# Side-chain changes in a minibinder against a Verrucomicrobiota lipoprotein

The target is a lipoprotein from Verrucomicrobiota.

Target sequence: MRFAFLLSLAAFVFTGCAGYHIGPVQPKFMEGIHKIAIPTFRNDTLEPRVETILATTVINQFQQDGTYQIVDEKDADAILEGTLDVLQRNPARSVRGNVLLTKEYTLNVRCRFKLTKKSTGVIVDQRVVTGTTSFYATGSDSVSQDVNQDERQAVPLAAADMAVQLVSQYAEGW

Starting binder, the first reference: QSLEERLERIEEFMRKLQHSMRRLERMMRQLNEVEPGSQMGYYLRRLLQMQIRRFIQEIRQKVRNFLASL

Modelled complex:
């Protein structure tokens, strides 16, 4: 029993050691970038304060990932600028009749990003990332009010989904 | 392309795949750590499940694309 467990652990370590290299995994455009500054995001939507949730969520996700250090602009190798472009809910399923019951919605958060290398002033990457989550709303007679309350609870989740995708794209060059 | 170039592409792909597998393990651990019994916990669990399924589909597609490119 102990020998078989140790053999399995050794096999896992062996396969991991060959692939454990931060440099070969990250995208080439991130070469030389270790410290990132993330200033406040722009908000091109009508929904106030969502850009603050997005920026905080992105910073937290970078810190959880650990590939890059988040610092002030003066200490950064690159500056990541973000813009909240779209915040939109859509029905996930049709509701028949007088909307007597809970309706499922999809919340989409779309952000534009620009990564600029501080030493050269060169834009090394531009991309669009969309975070998605689902939520349920009730209140068939006051749809906009009930959906807005449930949407506020879903915004952090959509932001987290966007942040996971963004950080993965900068930490893993597939 | 030469045999050496093909082997280098395979090695690079395997490194990226191994890294992605470790990330998947971390996501599975996060899912197991979600506290049950709250509305936010319910939504977080559904989000993590969606993220894991999407990540698996992305890995499958990257493997297919890589094999087709050999």
């Amino acid at each position: 029993m102990r020998f078989a467990f140790l053999l399995s652990l050794a096999a896992f370590v062996f396969t991991g050691c060959a692939g454990y290299h931060i440099g070969p995994v990250q995208p080439k455009f991130m070469e030389g970038i270790h410290k990132i500054a993330i200033p406040t995001f722009r908000n091109d939507t009508l929904e106030p304060r969502v850009e603050t949730i997005l920026a905080t969520t992105v910073i937290n996700q970078f810190q959880q990932d650990g590939t890059y250090q988040i610092v002030d602009e003066k200490d950064a190798d690159a500056i990541l600028e973000g813009t909240l472009d779209v915040l939109q809910r859509n029905p996930a399923r049709s509701v028949r009749g007088n909307v007597l019951l809970t309706k499922e919605y999809t919340l989409n958060v779309r952000c534009r990003f620009k990564l600029t290398k501080k030493s050269t002033g060169v834009i090394v990457d531009q991309r669009v990332v969309t975070g998605t989550t689902s939520f349920y709303a009730t209140g068939s007679d006051s749809v906009s009010q009930d959906v807005n309350q449930d949407e506020r609870q879903a915004v952090p989740l959509a932001a987290a989904d966007m942040a996971v995708q963004l950080v993965s794209q900068y930490a893993e060059g597939w | 392309q030469s045999l050496e170039e093909r082997l280098e592409r395979i090695e690079e792909f395997m490194r990226k795949l191994q890294h992605s597998m470790r990330r998947l393990e971390r996501m599975m651990r996060q899912l197991n750590e979600v506290e049950p019994g709250s509305q936010m916990g319910y939504y977080l669990r559904r989000l993590l499940q969606m993220q894991i399924r999407r990540f698996i589909q992305e890995i499958r597609q990257k493997v297919r694309n890589f094999l087709a490119s050999l």

All structures and binding changes reported here are computed predictions, not experimental observations.

## F13→L

F13→L is predicted to bind much worse than the reference. In the binder's first helix, F13 packs against the target's C-terminal W174. Leucine offers that indole a smaller, nonaromatic surface, which may matter in this background, but the mutant's placement is too uncertain to tell.

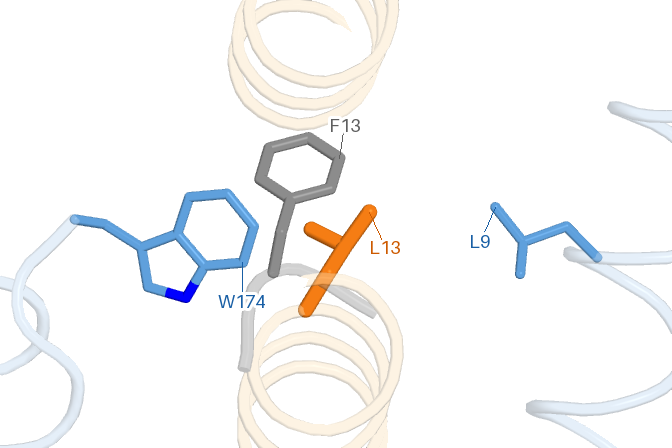
F13→L near target L9 and W174, with the old side chain gray, the new one orange and target residues blue. Throughout, dashed lines are the polar contacts of just the one model drawn; the text follows the consensus of the predictions, so the two can differ.

## R46→Y

This mutant ranks far lower. R46, in the second helix, forms a salt bridge with target E104 and both hydrogen-bonds to and packs against target Y136. No reliable binding geometry emerges for tyrosine, probably because it cannot supply the positive charge that suits E104.

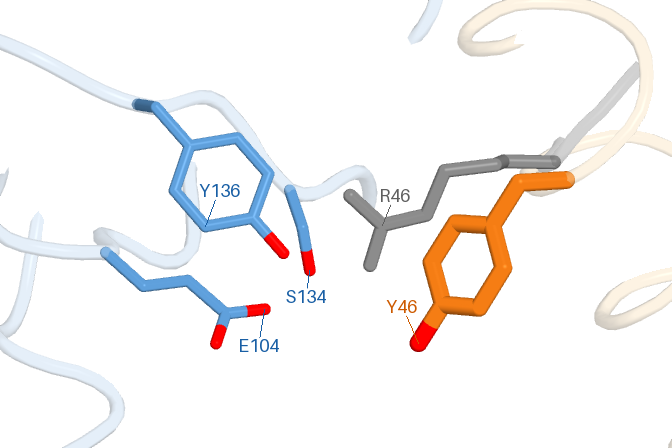
R46→Y with target E104, S134 and Y136, the mutant overlaid on the reference pose.

## R23→K

R23→K is expected to hurt binding. The first-helix arginine lies against target E172 and forms a salt bridge with it. Lysine keeps the charge, yet the mutant cannot be positioned with confidence, so the contacts leave the decline unexplained.

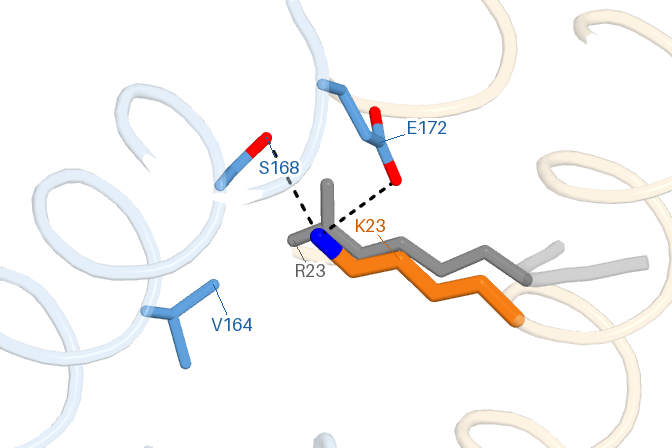
R23→K beside target V164, S168 and E172.

## R15→L + L17→S + Y43→V

Together these changes rank far below the reference. Binder R15 originally packs against target P24, L17 against W174, and Y43 against F135 and L157. Shortening all three plausibly removes packing from both helices, although the new arrangement is unresolved and no single change can be blamed.

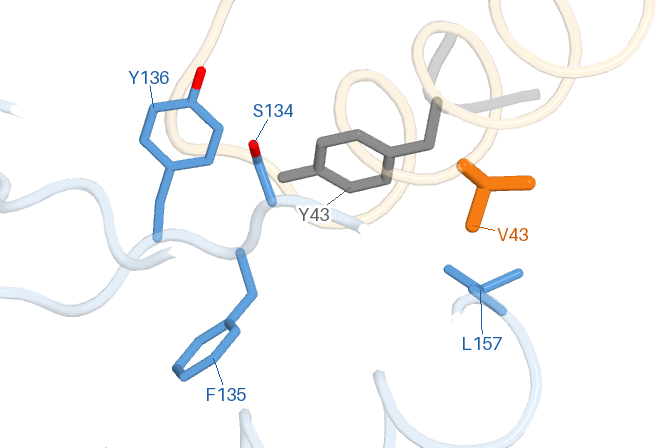
Y43→V with target S134, F135, Y136 and L157.

## R22→M

R22→M leaves the ranking essentially unchanged, and the reference stays. Binder R22 packs against and hydrogen-bonds to target Y20, whereas methionine only grazes G19 and Y20. Binder R23 gains packing against target S168. The arginine's hydrogen bond appears dispensable.

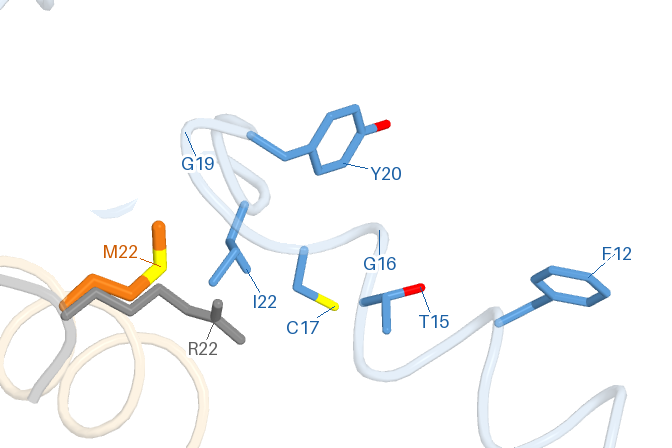
R22→M near target F12, T15, G16, C17, G19, Y20 and I22.

## M40→H + L44→W + K62→V

This mutant is predicted to bind about as well as the reference and is not kept. In the second helix, H40 gives up methionine's packing against target L157, while W44 covers L157 and A160, far more than leucine reached. V62 still packs against target W174.

Elsewhere, binder R23 meets target S168 and Q30 hydrogen-bonds to Q64. Binder K16 and Q51 lose their hydrogen bonds to target G173 and D161, and L17 loses its packing on W174. Gains and losses may cancel.

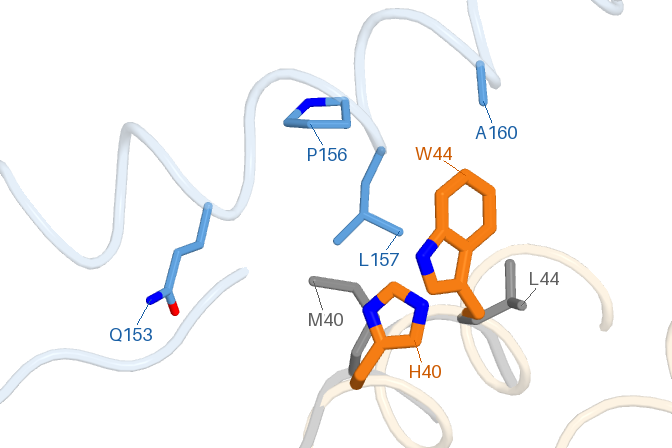
L44→W + M40→H with target Q153, P156, L157 and A160.

## R54→N

A large drop in rank follows R54→N. From the second helix, R54 forms a salt bridge with target D161 and rests against Q165. The short, neutral asparagine yields no dependable model of the complex, suggesting that this helical face of the target needs arginine's reach or charge.

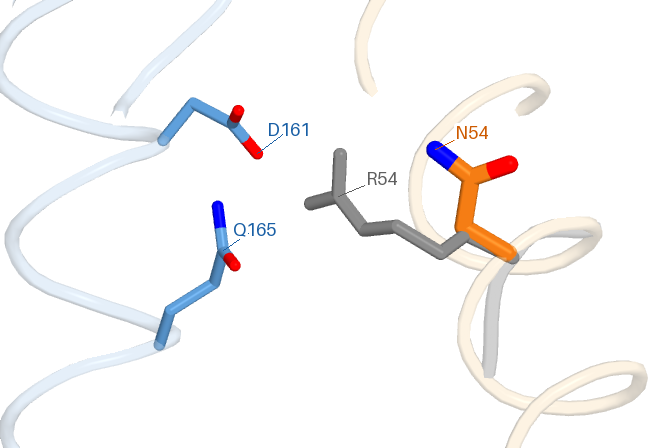
R54→N with target D161 and Q165, the mutant superimposed on the reference pose.

## F13→W + R54→Y + K62→M

The combination is expected to hurt severely. It alters binder F13 and K62, which both pack against target W174, and again removes the salt bridge to target D161. Losing R54 could be sufficient, but with the binding geometry uncertain, the other changes cannot be judged separately.

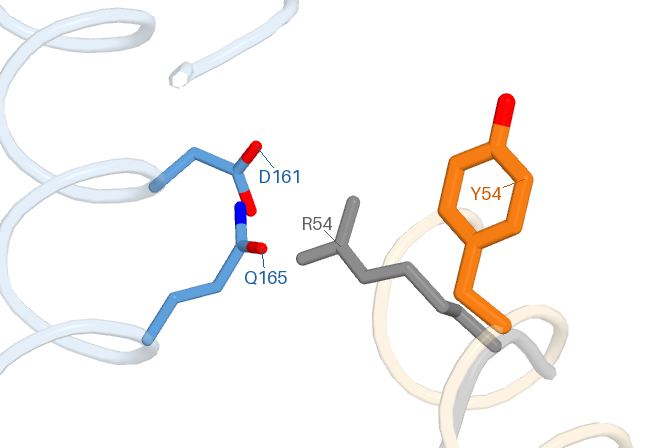
R54→Y with target D161 and Q165, the mutant overlaid on the reference pose.

## L44→F + Q51→E + R54→K

Predicted binding is much worse with these changes, and the mutant has no well-defined position. Binder L44 only brushes target L157 in the reference, while Q51 and R54 both engage target D161. Glutamate could repel that aspartate, and lysine may not reproduce arginine's hydrogen-bonding geometry, but neither effect is isolated.

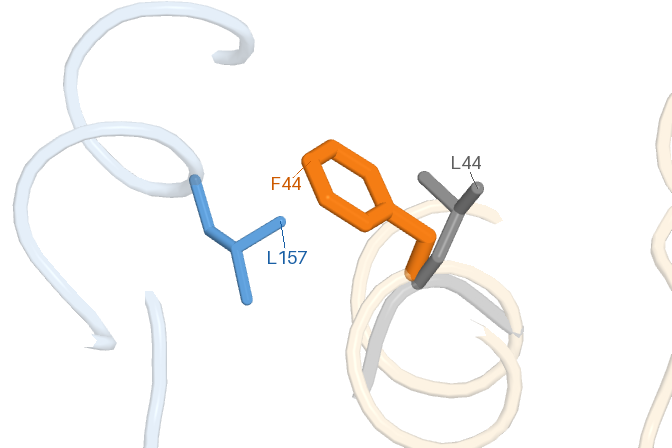
L44→F near target L157, the mutant superimposed on the reference pose.

## Q18→A

Q18→A ranks higher and becomes the reference. This first-helix position is peripheral: glutamine skims target G16, and alanine skims target I22. Binder R15 now packs against target V25, H19 hydrogen-bonds to D65, and R23 packs against S168, although S20 loses its packing on W174. The small, helix-favoring alanine may let its neighbors settle more favorably.

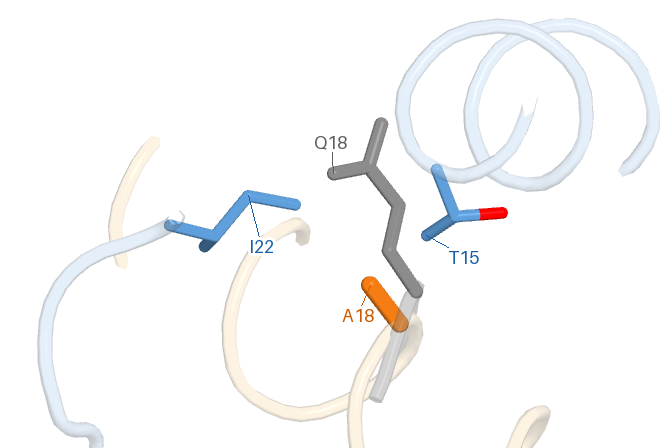
Q18→A near target T15 and I22, the earlier binder overlaid on the new pose.

## L17→F

On the A18 reference, L17→F is predicted to bind worse. Phenylalanine packs against target W174, which leucine now scarcely reaches. Binder S20 also packs there, and R23 hydrogen-bonds to target S168. However, binder R15 leaves target V25, and the hydrogen bonds from H19 to target D65 and from S20 to target E172 disappear. In this background, the added packing seems to cost contacts along the helix.

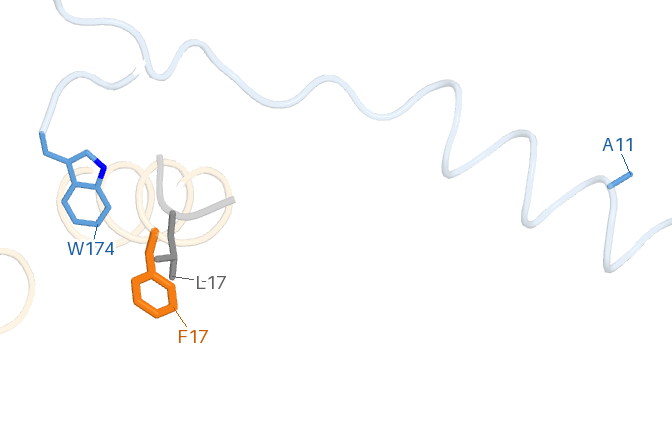
L17→F with target A11 and W174.

## R22→M in the A18 background

R22→M again ranks level with the reference and is not adopted. Binder R22 now makes only marginal contact with target I22, and methionine has no consistent partner. Binder K16 loses its packing against target G173. Position 22 appears to contribute little.

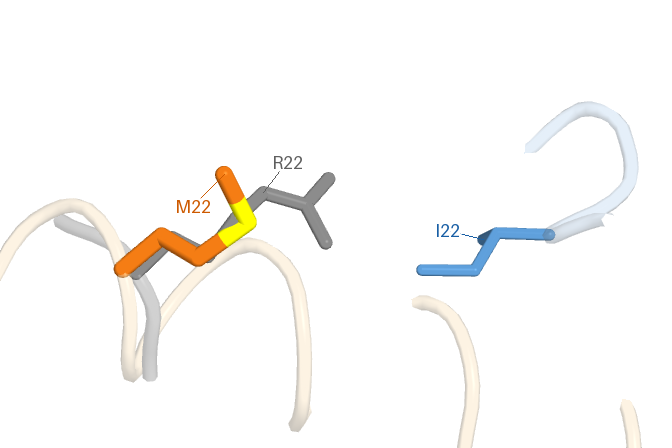
R22→M beside target I22.

## A18→K

A18→K is expected to hurt. Lysine finds no lasting contact in place of alanine's light touch on target I22. Binder R23 gains a hydrogen bond to target S168, but R15 and H19 lose the contacts with target V25 and D65 that arrived with alanine. Both glutamine and lysine thus rank below alanine, consistent with a preference for a small side chain.

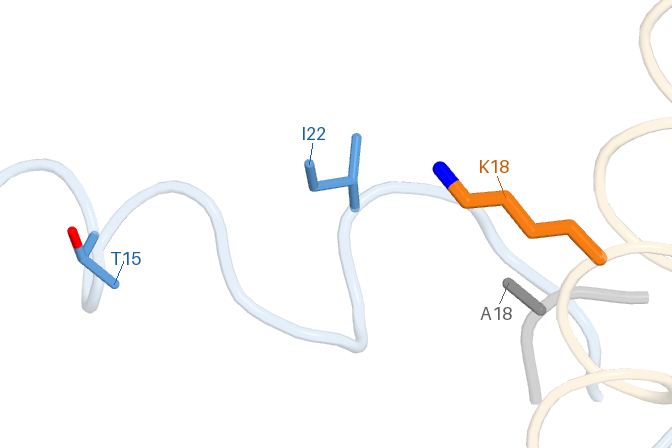
A18→K near target T15 and I22.

## L17→F + Q39→R + V63→T

This mutant is predicted to bind better, and all three changes enter the reference. In the second helix, R39 forms a salt bridge with target D150, where glutamine had no regular partner. Binder Y43 also hydrogen-bonds to D150, while K16 loses its packing on target G173.

Binder F17, like leucine, only grazes target W174, and neither residue at position 63 holds a target contact. Since L17→F alone ranks lower, the new charge pair is a plausible source of the gain, but Q39→R is never tested by itself.

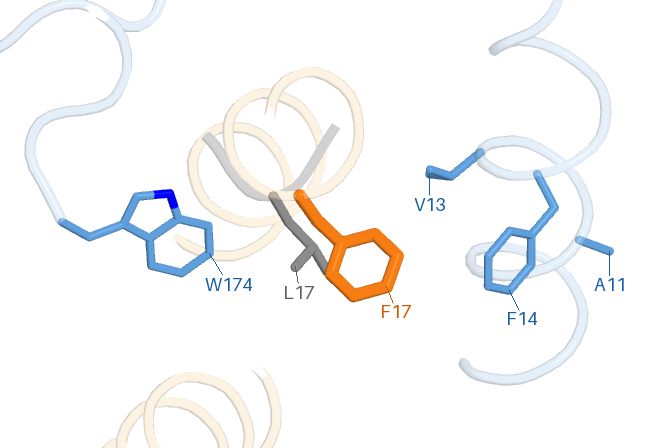
L17→F with target A11, V13, F14 and W174.

## F55→K

F55→K ranks higher and is carried forward. The second-helix phenylalanine has no persistent target contact, whereas lysine hydrogen-bonds to target S168 and forms a salt bridge with E172. A flexible, positive side chain probably suits this polar, acidic patch better than an aromatic ring.

The first helix also adjusts. Binder K16 packs against target G173 and F17 against W174, and H19 trades its hydrogen bond to D65 for one to the A171 backbone. Binder S20 loses its hydrogen bond to target W174, and R23 its packing on S168.

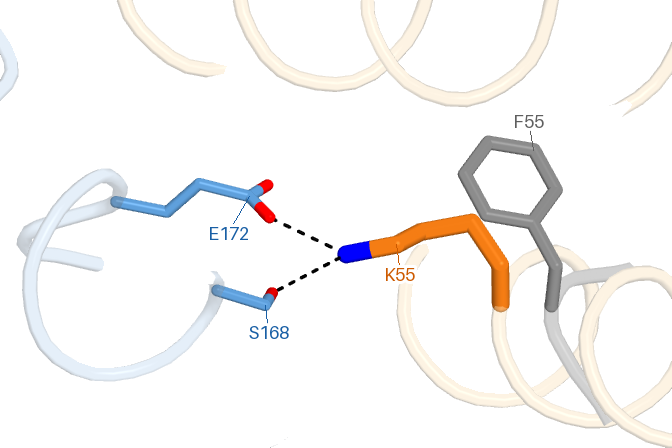
F55→K with target S168 and E172.

## F17→Y

F17→Y is expected neither to help nor to hurt, so phenylalanine stays. Both rings pack against target W174, and the added hydroxyl gains no hydrogen bond to the target.

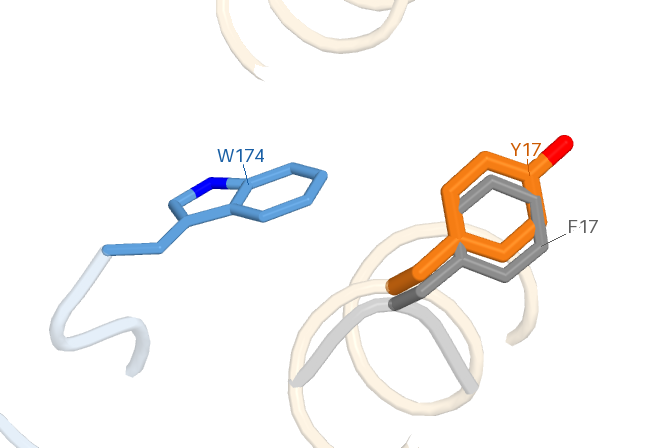
F17→Y beside target W174.

## R23→L

The ranking holds steady with R23→L, which is not kept. Leucine gives up arginine's salt bridges to target D65 and E172 and instead packs against V164. Binder K16 gains packing on target E172, and F17 loses it on W174. Binder H19 exchanges its contacts with target V25 and the A171 backbone for packing on A171 and a hydrogen bond to D65.

Hydrophobic contact may offset the lost charge pairs, especially now that binder K55 also pairs with target E172. Given the earlier result with lysine, charge alone does not explain this position.

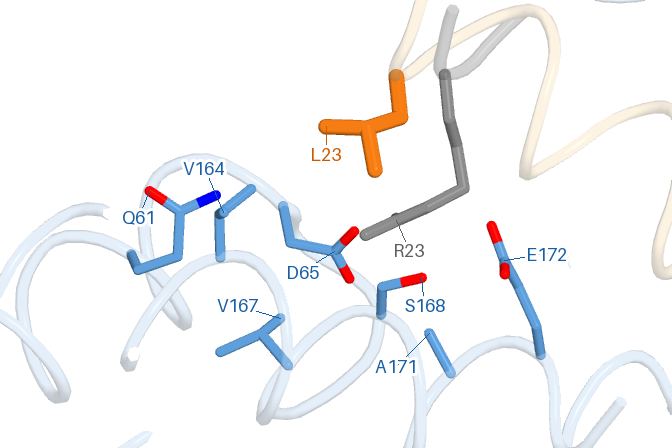
R23→L with target Q61, D65, V164, V167, S168, A171 and E172.

## F13→L + F17→Q + R26→H

No clear difference in binding is predicted, and the reference stands. Binder L13 and Q17 both keep packing against target W174, while H26 loses arginine's salt bridge to target D65. Binder S20 gains a hydrogen bond to W174, and Y43 packs against target Y136. Binder K16 and Q51 lose packing on target G173 and V164, but E58 no longer lies near the like-charged target E172.

F13→L, so costly in the starting binder, is tolerated here, perhaps because the interface has gained support elsewhere.

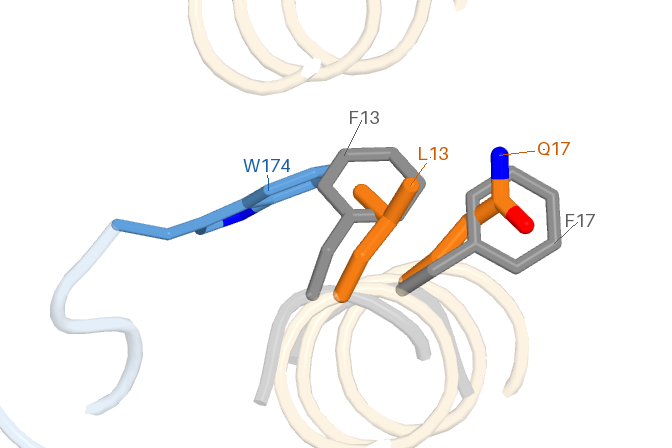
F13→L + F17→Q with target W174.

## The resulting design

The best design carries L17→F + Q18→A + Q39→R + F55→K + V63→T. It ranks far above the starting binder, and its interface is modelled with confidence.

Final sequence: QSLEERLERIEEFMRKFAHSMRRLERMMRQLNEVEPGSRMGYYLRRLLQMQIRRKIQEIRQKTRNFLASL

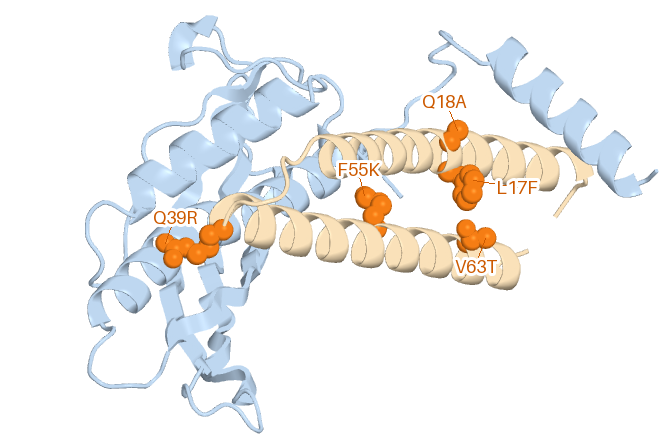
The final complex, with the target pale blue, the binder pale orange and side chains that differ from the start as orange spheres.

## What the predictions favor

The predictions favor long, positive side chains facing the target's acidic residues. The strongest cases are binder R46 at target E104 and Y136, R54 at D161, and K55 at S168 and E172. Binder R39 at target D150 is supported only in combination.

Packing completes the modelled interface. Binder F13, K16, F17, S20, I59 and K62 surround target W174, although an aromatic ring at 13 or 17 is not always required. Binder M40, Y43 and L47 cover target L157, Y42 rests against Y136, and R15 and H19 meet the target loop from I22 to V25. Alanine is preferred at binder position 18, while 22 accepts methionine and 23 accepts leucine in the improved background.

The predictions argue against replacing binder R46 or R54, putting a long polar residue at 18, or assuming that lysine can stand in for arginine. An acid at binder position 51, next to target D161, is also suspect, though untested alone. Extra contacts are not enough in themselves, so each change is best judged along with the neighboring contacts it disturbs.